# Mutating a minibinder against a helix-turn-helix transcriptional regulator

The target, a helix-turn-helix transcriptional regulator from Pseudomonadota: MKTRTPDALERRLLADPLVRQAFDELAPQYAVARVLIEARARAGLSQAELARRMGTTQSVIARLESGRTAPSLRTLQRYAESVGGRLTVKIEA

The starting design, an 82-residue minibinder: SPEETLEEIAEAFDKLAKGDQEALEKIVSLAEEVYKSGDAELMRAFIKEAEDVLDSVEDLSIKDKRLINSVVEVFQARLAAQ

Structure prediction before any mutation:
Amino acid sequence: MKTRTPDALERRLLADPLVRQAFDELAPQYAVARVLIEARARAGLSQAELARRMGTTQSVIARLESGRTAPSLRTLQRYAESVGGRLTVKIEA
Amino acid sequence: SPEETLEEIAEAFDKLAKGDQEALEKIVSLAEEVYKSGDAELMRAFIKEAEDVLDSVEDLSIKDKRLINSVVEVFQARLAAQ
């Protein structure tokens, strides 16, 4: 077996149409999760450090960043403020 | 056997939680096996292990988390249809 890269495993799983449909439906949640993770990384914070700033636990931050739940706008605002950033929301046509 | 597959599921997700990226290939193979079998106990075990790990693992790429959660959603839908 030559190599099994992340792209090869992705293609293998997404060959199933039910998996692909679920994957496509999860896109917005995971896009939000990616933005959160990147913002925290740019601020140089671990999940535990951010949790302390937000007055919560590391497991709550991990859930927010997991992409499995859709955080409220209030939660997104608190996250943004805690990483020293600003929340901006755009809906493009 | 189903018992062996249950152990392999737990072991593979434990390795993934510890940062072993090669465990991801094993997890994909197990997902395919469980999917083909349709075995409810195996699907429930896969879901449980995946959810426990994906909520806590920092190192796994967001795309890989989404891929695994896509499988979890498919298994959840199949279980709900029973």
């Amino acid at each position: 077996m030559k190599t099994r890269t992340p792209d090869a495993l992705e293609r293998r799983l997404l060959a199933d149409p039910l998996v692909r449909q679920a994957f496509d439906e999860l896109a917005p949640q995971y896009a939000v999760a990616r933005v959160l993770i990147e913002a925290r990384a740019r601020a140089g914070l671990s999940q535990a450090e951010l949790a302390r700033r937000m007055g919560t636990t590391q497991s709550v931050i991990a859930r927010l960043e997991s992409g499995r739940t859709a955080p409220s706008l209030r939660t997104l605002q608190r996250y943004a403020e805690s990483v020293g950033g600003r929340l901006t929301v755009k809906i493009e046509a | 056997s189903p018992e062996e597959t249950l152990e392999e599921i737990a072991e593979a997700f434990d390795k993934l939680a510890k940062g072993d990226q090669e465990a991801l290939e094993k997890i994909v193979s197990l997902a395919e096996e469980v999917y083909k079998s349709g075995d409810a106990e195996l699907m429930r075990a896969f879901i449980k292990e995946a959810e426990d790990v994906l909520d806590s693992v920092e190192d796994l790429s967001i795309k890989d988390k989404r891929l695994i959660n896509s499988v979890v959603e498919v298994f959840q839908a199949r279980l709900a249809a029973q």

The target's site is mostly helical. It offers a nonpolar stretch that includes L9, L13, L14, V19, A22, F23, L26 and Y30, along with charged residues such as R4, E10, R12, D16, R40 and R68. The binder meets it with helices 2, 3 and 4 and one loop.

All structures and changes in binding here come from computation, not measurement. Each round mutates the working design, meaning the best so far.

## Round 1: V28G, E51R, K65A, R66A

Q: If you try V28G, E51R, K65A and R66A, what outcome do you anticipate?

A: A predicted decline, so the starting design stays. The variant has no reliable placement. Alanine removes the side chain that binder R66 rests on target F23, L26, A27 and Y30, while E51R turns a salt-bridge partner of target R68 into a like charge. Either could contribute.

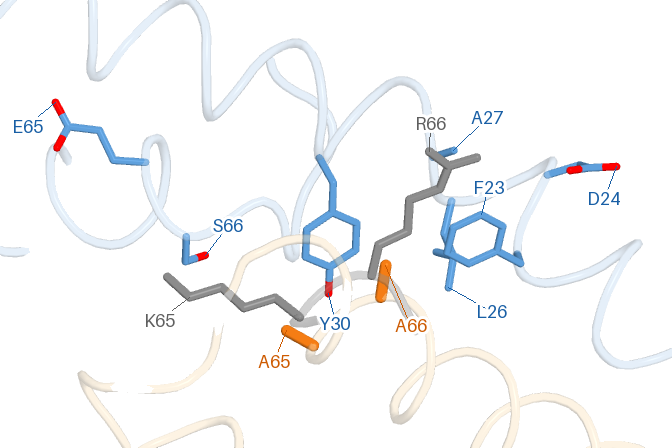
R66A and K65A near target F23, Y30 and E65, with old side chains gray, new ones orange and target residues blue. Only one of the repeated predictions is pictured each time, with dashes for its possible hydrogen bonds; some don't hold up in repeat predictions, and the text doesn't count them.

## Round 2: E25F, Y35L, K63R, L67M

Q: Do E25F, Y35L, K63R and L67M improve or worsen predicted binding?

A: They worsen it greatly and are discarded. Originally, binder E25 pairs with target R4, binder K63 with target D7 and E10, and binder L67 nestles against target L13, L14 and F23. The variant's position is too uncertain to show which disturbance matters.

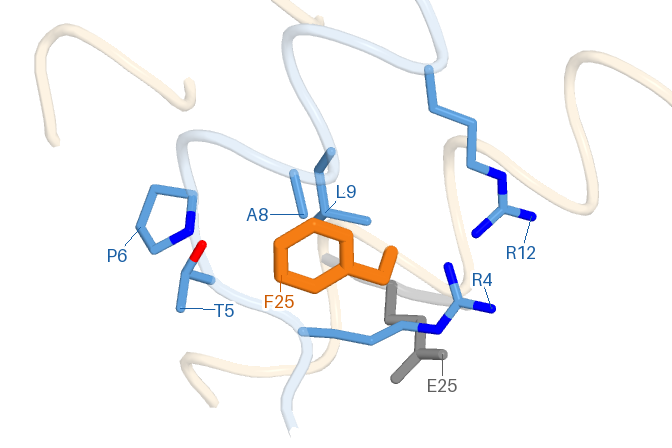
E25F, overlaid on the earlier pose, near target R4, L9 and R12.

## Round 3: S70A

Q: Is predicted binding worse or better with S70A?

A: Better, and S70A enters the working design. On helix 4, alanine keeps serine's contact with target A22 and F23 but gives up a hydrogen bond to the F23 backbone. Binder I62 gains packing against target I37, and binder K65 against target Y30. A small nonpolar side chain may suit this patch better than a hydroxyl does.

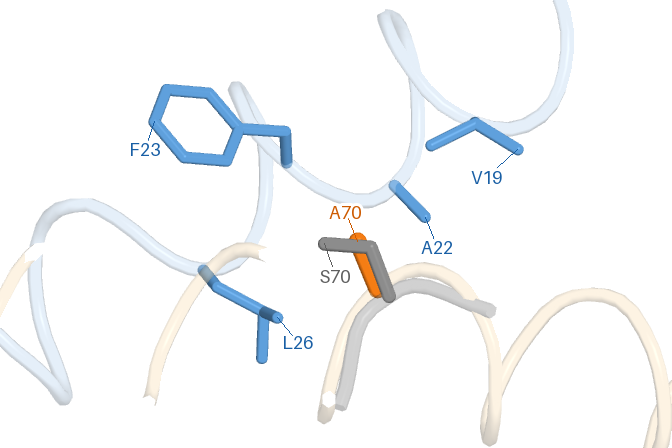
S70A beside target A22 and F23.

## Round 4: S29D, S56E, R66A, A70S

Q: Do S29D, S56E, R66A and A70S improve recognition of the target?

A: No, predicted recognition worsens sharply, and none is kept. No dependable arrangement emerges. Undoing the favorable alanine at binder position 70 and stripping binder R66 from target F23 and Y30 are both plausible causes.

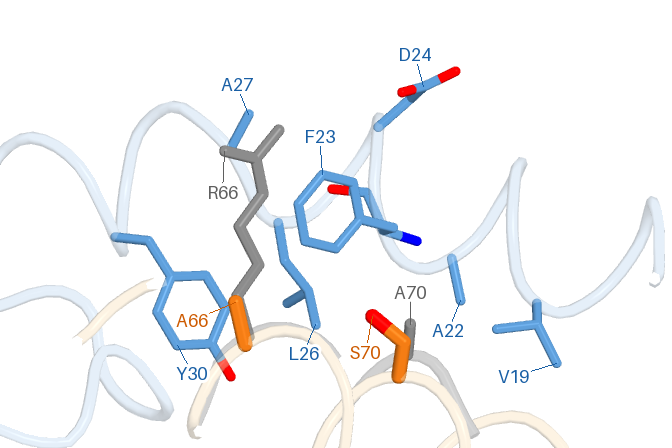
R66A and A70S near target A22, F23 and Y30.

## Round 5: S56E, E58D, E73R, V74L

Q: Assume S56E, E58D, E73R and V74L are introduced. Is binding predicted to drop?

A: Yes, steeply, so the working design stands. Binder position 56 loses its backbone hydrogen bond to target Q58. In the binder's loop, D58 lets go of target R40 and Q47, perhaps because aspartate is too short. Binder R73 still meets target L26, while binder L74 keeps target L18 but loses V19.

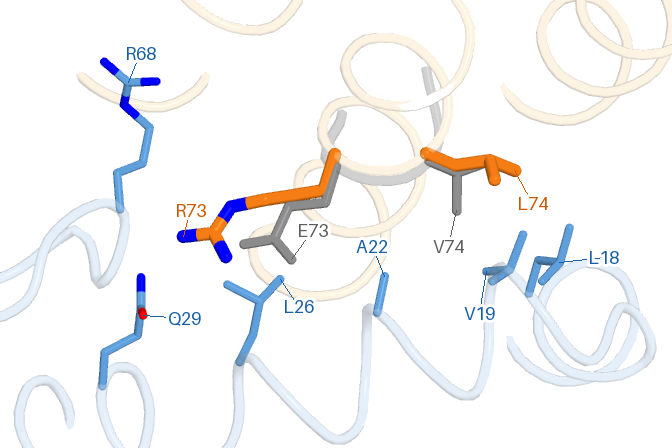
E73R and V74L near target L18, V19 and L26.

## Round 6: R66A

Q: Does the R66A variant hold the target more tightly?

A: Seemingly not; its predicted grip loosens greatly, and arginine stays. Binder R66 hydrogen-bonds to the backbone of target F23 and lies across F23, L26, A27 and Y30. Removing this side chain alone leaves no convincing complex, suggesting that its long stem and polar tip anchor helix 4.

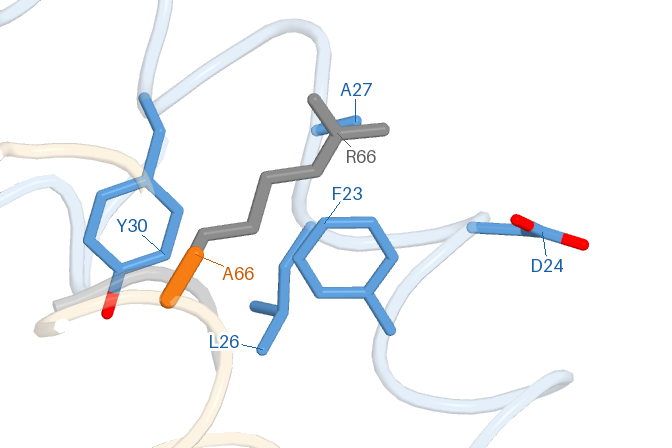
R66A beside target F23, L26, A27 and Y30.

## Round 7: D55G, E58Y, K65S, R66V

Q: What do you expect from D55G, E58Y, K65S and R66V?

A: A large predicted decline, so all are dropped. The placement becomes uncertain. The charges that binder D55 and E58 offer to target R68 and R40 disappear, and valine at binder position 66 has neither arginine's reach nor its hydrogen-bonding tip. These costs may add up.

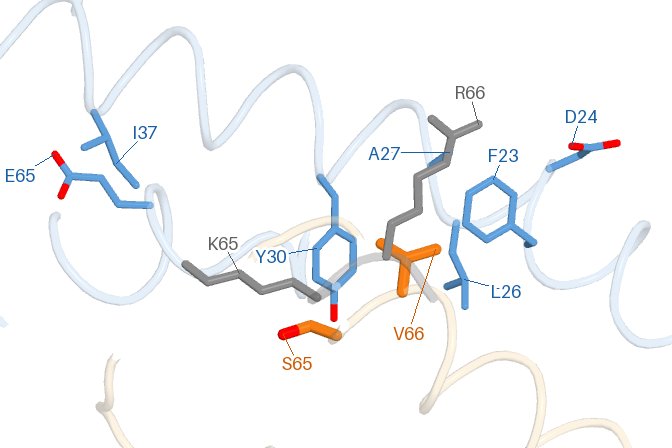
R66V and K65S near target F23, Y30 and E65.

## Round 8: I62Y

Q: Can you tell whether I62Y improves or worsens binding?

A: It worsens predicted binding, and isoleucine stays. Binder I62, early in helix 4, touches target Y30, R34 and I37. Tyrosine retains only R34, and binder K63 stops packing against target E10. The ring is probably too bulky here.

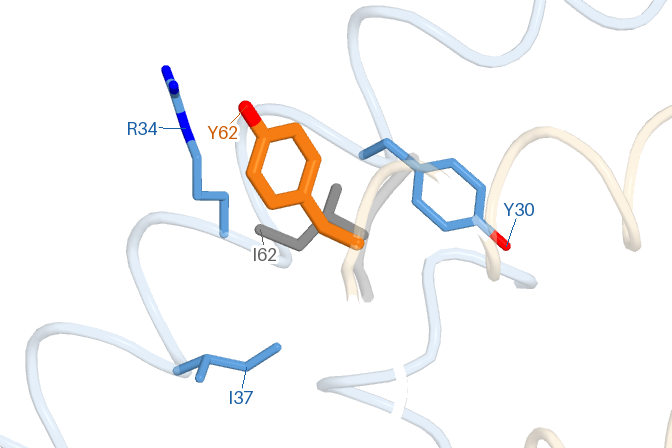
I62Y beside target Y30, R34 and I37.

## Round 9: L24W, E32Q, D55Q, K63I

Q: Is binding worse or better with L24W, E32Q, D55Q and K63I?

A: Far worse in the prediction, so nothing carries forward. Binder W24 gains contact with target R4 and L9, but the other mutations erase salt bridges to target R12, R68 and E10, respectively. Packing elsewhere on target L9 and I37 also goes. The losses apparently outweigh anything tryptophan adds.

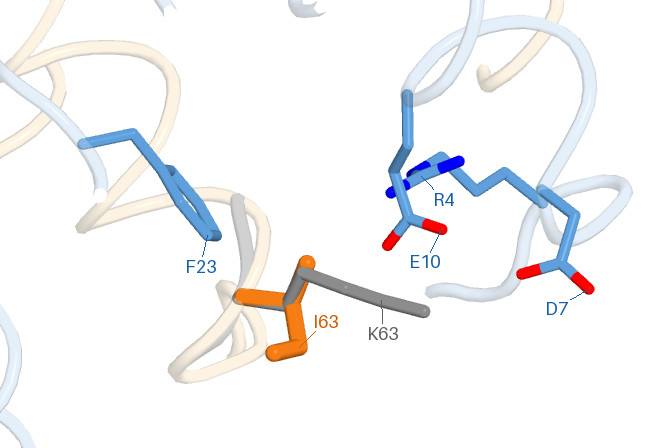
K63I near target D7, E10 and F23.

## Round 10: E32R, E51K, N69F, E73L

Q: Do E32R, E51K, N69F and E73L confer improved recognition?

A: No, modelled recognition deteriorates badly, and they are rejected. No trustworthy pose remains. The reversed charges at binder positions 32 and 51 may repel their former partners, target R12 and R68, and phenylalanine cannot reproduce binder N69's hydrogen bond to target Y30.

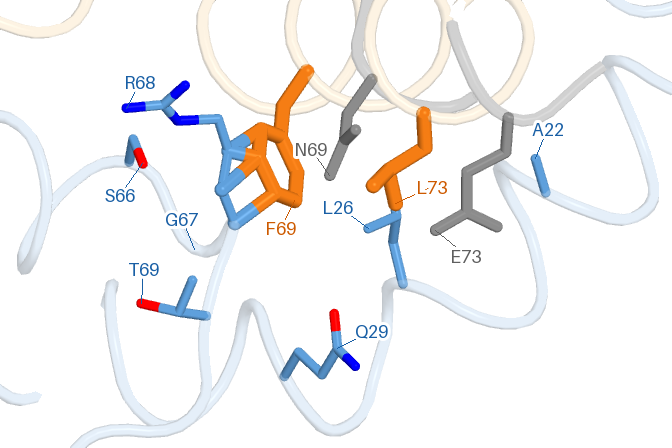
N69F and E73L near target A22, L26 and Q29.

## Round 11: E25D, E58D, V71M, E73L

Q: Suppose E25D, E58D, V71M and E73L are made. Is binding predicted to drop?

A: Yes, by a lot, leaving the working design unchanged. Binder D25, M71 and L73 add packing against target L9, V19 and A22, respectively, though some on target R12 and R34 is lost. Binder D58 loses target R40 and only grazes Q47, again suggesting, without proving, that glutamate's length matters.

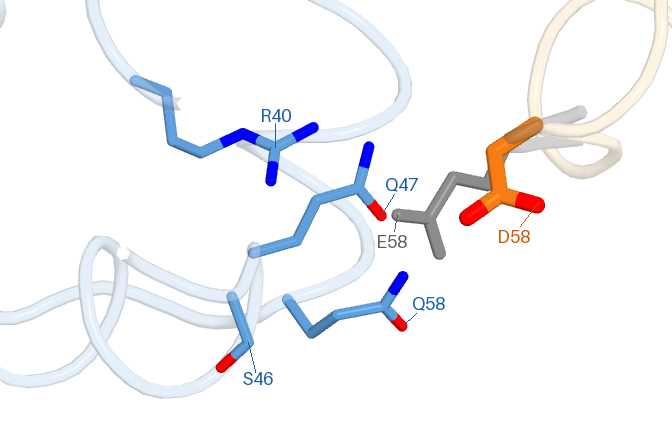
E58D near target R40 and Q47.

## Round 12: E25D

Q: Does the E25D variant hold on more tightly?

A: Seemingly not; its computed grip loosens, so it is set aside. On helix 2, glutamate merely brushes target R12, whereas aspartate lies against target R4 and L9 and forms a salt bridge with R4. These contacts do not explain the decline.

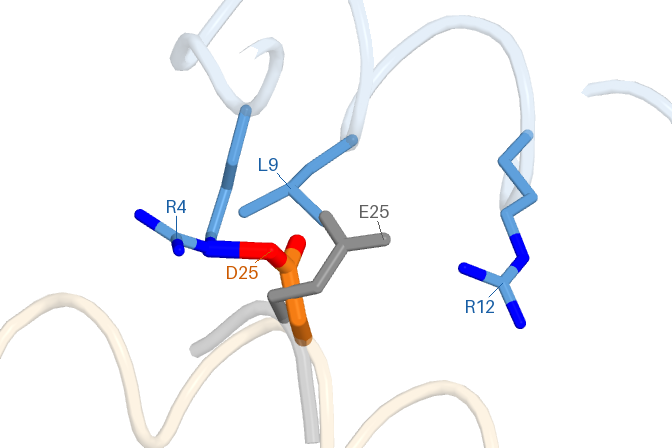
E25D beside target R4, L9 and R12.

## Round 13: V28G, Y35R, M43L, I62V

Q: What outcome do you anticipate from V28G, Y35R, M43L and I62V?

A: A predicted improvement, and all four join the working design. Binder R35 forms a salt bridge with target D16, which tyrosine hardly reaches. Binder V62 keeps target Y30 and R34 but loses I37, binder G28 gives up most contact with target L9, R12 and L13, and binder L43 makes no lasting contact. Elsewhere, binder K65 gains a hydrogen bond to the backbone of target E65. The new charge pair may help, but no mutation is isolated.

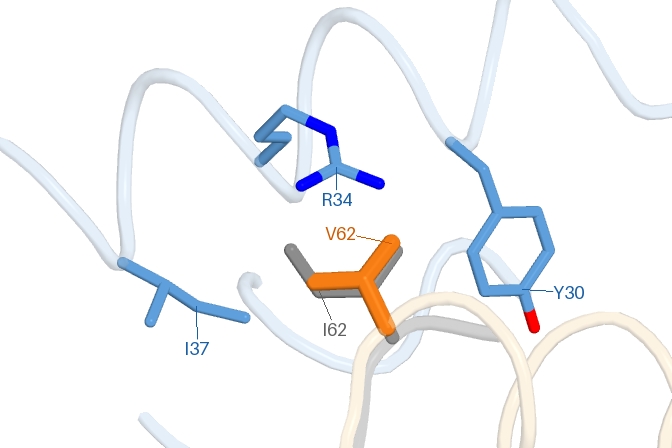
I62V beside target Y30, R34 and I37.

## Round 14: E25D, E51Q, V71A, E73K

Q: Do E25D, E51Q, V71A and E73K improve or worsen binding?

A: They improve predicted binding and are all carried forward. Binder Q51 stays against target R68 without the salt bridge, binder A71 keeps target L13 but loses V19, and binder K73 still meets target L26. Binder D25 only skims the target. The contacts offer no clear explanation. Since E25D alone is unfavorable in round 12, its companions or the changed background probably matter.

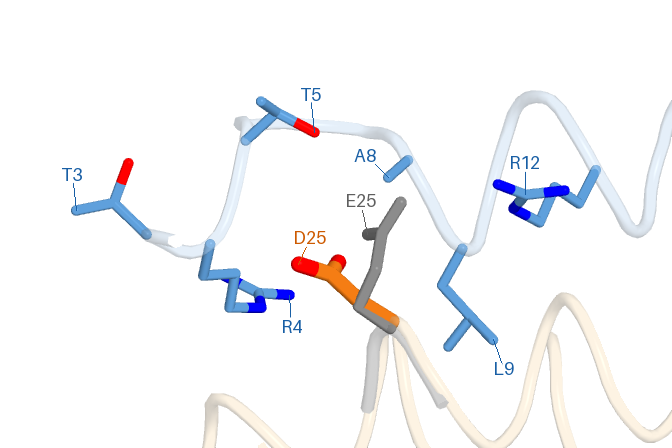
E25D near target R4, T5, A8 and R12.

## Round 15: K63N

Q: Is binding worse or better with K63N?

A: Neither; it is predicted to be about unchanged, and the working design keeps lysine. Asparagine trades salt bridges with target D7 and E10 for a hydrogen bond to E10. A neutral polar partner seems sufficient here.

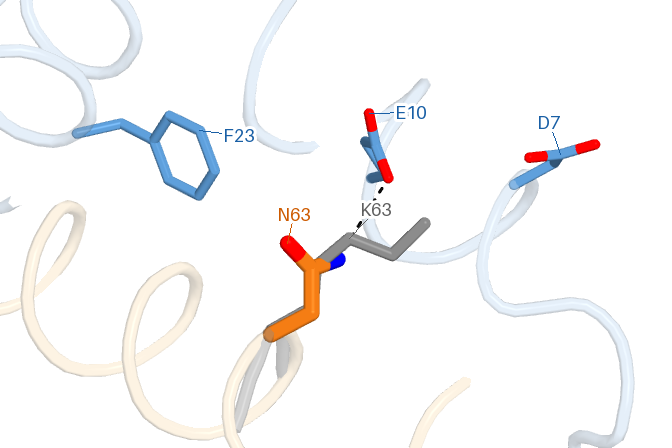
K63N beside target D7, E10 and F23.

## Round 16: D25E, G28V, A70S, R78M

Q: Do D25E, G28V, A70S and R78M improve recognition?

A: No, predicted recognition falls sharply, and none is adopted. The variant cannot be placed reliably. Returning serine to target A22 and F23 may hurt, but binder D25, G28 and R78 have little or no target contact to lose, so the size of the fall is unexplained.

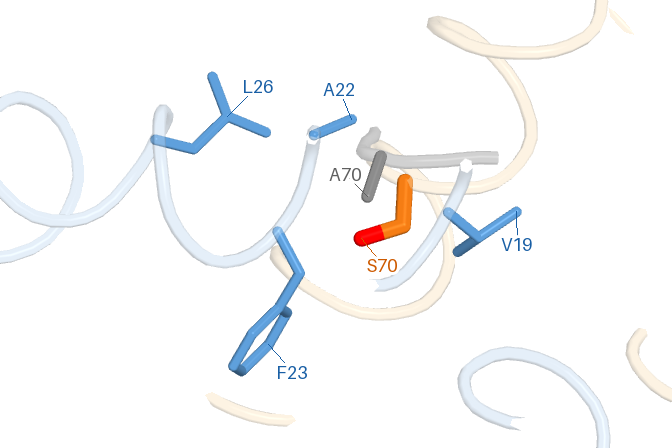
A70S, overlaid on the earlier pose, near target A22 and F23.

## Round 17: D25I, L54V, V57E, R66M

Q: Assume D25I, L54V, V57E and R66M are introduced. Is binding predicted to drop?

A: Yes, heavily, so the working design stands. Binder M66 covers target F23, L26, A27 and Y30 but lacks the backbone hydrogen bond, hinting that packing alone cannot replace arginine. However, binder positions 51 and 54 also lose target R68, and binder S56 loses target Q58, so the blame may be shared.

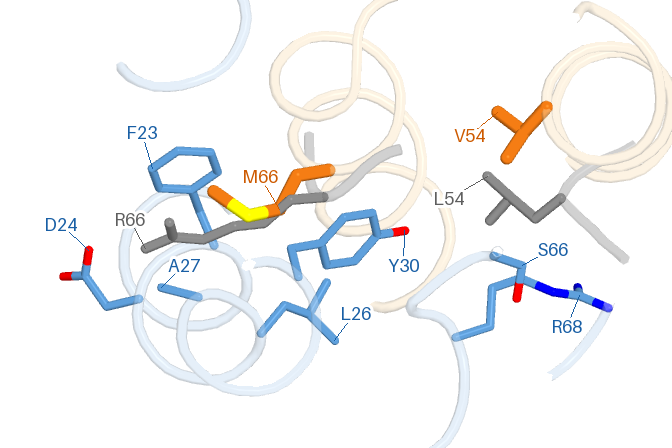
R66M and L54V near target F23, Y30 and R68.

## Round 18: G28V, S29D, V62I, A70S

Q: Does the variant with G28V, S29D, V62I and A70S grip more tightly?

A: Seemingly not; its modelled grip loosens, and it is not kept. Binder V28 rests against target L9, R12 and L13, binder D29 pairs with target R12, binder I62 reaches target I37, and binder S70 regains its hydrogen bond to target F23. These gains do not explain the decline, though it agrees with round 3's preference for alanine.

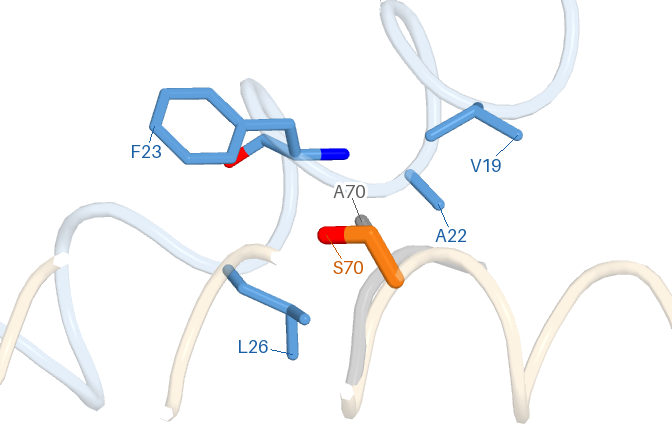
A70S beside target V19, A22, F23 and L26.

## The design and its target

The best design overall comes from round 14 and is predicted to bind far better than the start, with a confidently modelled interface. It carries E25D, V28G, Y35R, M43L, E51Q, I62V, S70A, V71A and E73K.

Its sequence: SPEETLEEIAEAFDKLAKGDQEALDKIGSLAEEVRKSGDAELLRAFIKEAQDVLDSVEDLSVKDKRLINAAVKVFQARLAAQ

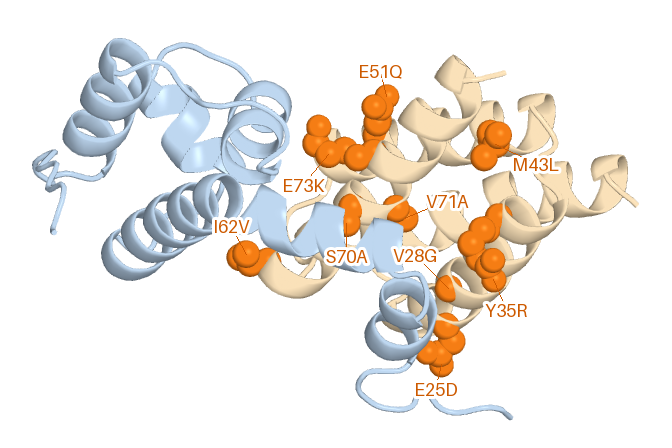
The whole final complex, with the target pale blue, the binder pale orange and side chains that differ from the start as orange spheres.

The predictions favor a binder that lays helix 4 along the target's nonpolar stretch. The clearest preferences are arginine at binder position 66, reaching the backbone of target F23, and alanine over serine at 70. Binder position 62 suits a compact branched residue, valine or isoleucine, while 63 accepts lysine or asparagine opposite target E10. Binder L67, A71 and V74 supply further nonpolar contact, and binder N69 hydrogen-bonds to target Y30.

Around that helix, the predictions favor complementary charges, although this evidence comes from grouped mutations. Binder E32, D55 and E58 face target R12, R68 and R40, and binder R35 faces target D16.

They disfavor replacing binder R66 or putting tyrosine at 62 and, less certainly, shortening binder E58 or setting positive charges against the target's arginines. They also caution against adding contacts for their own sake, since a new salt bridge or hydrogen bond can accompany weaker predicted binding.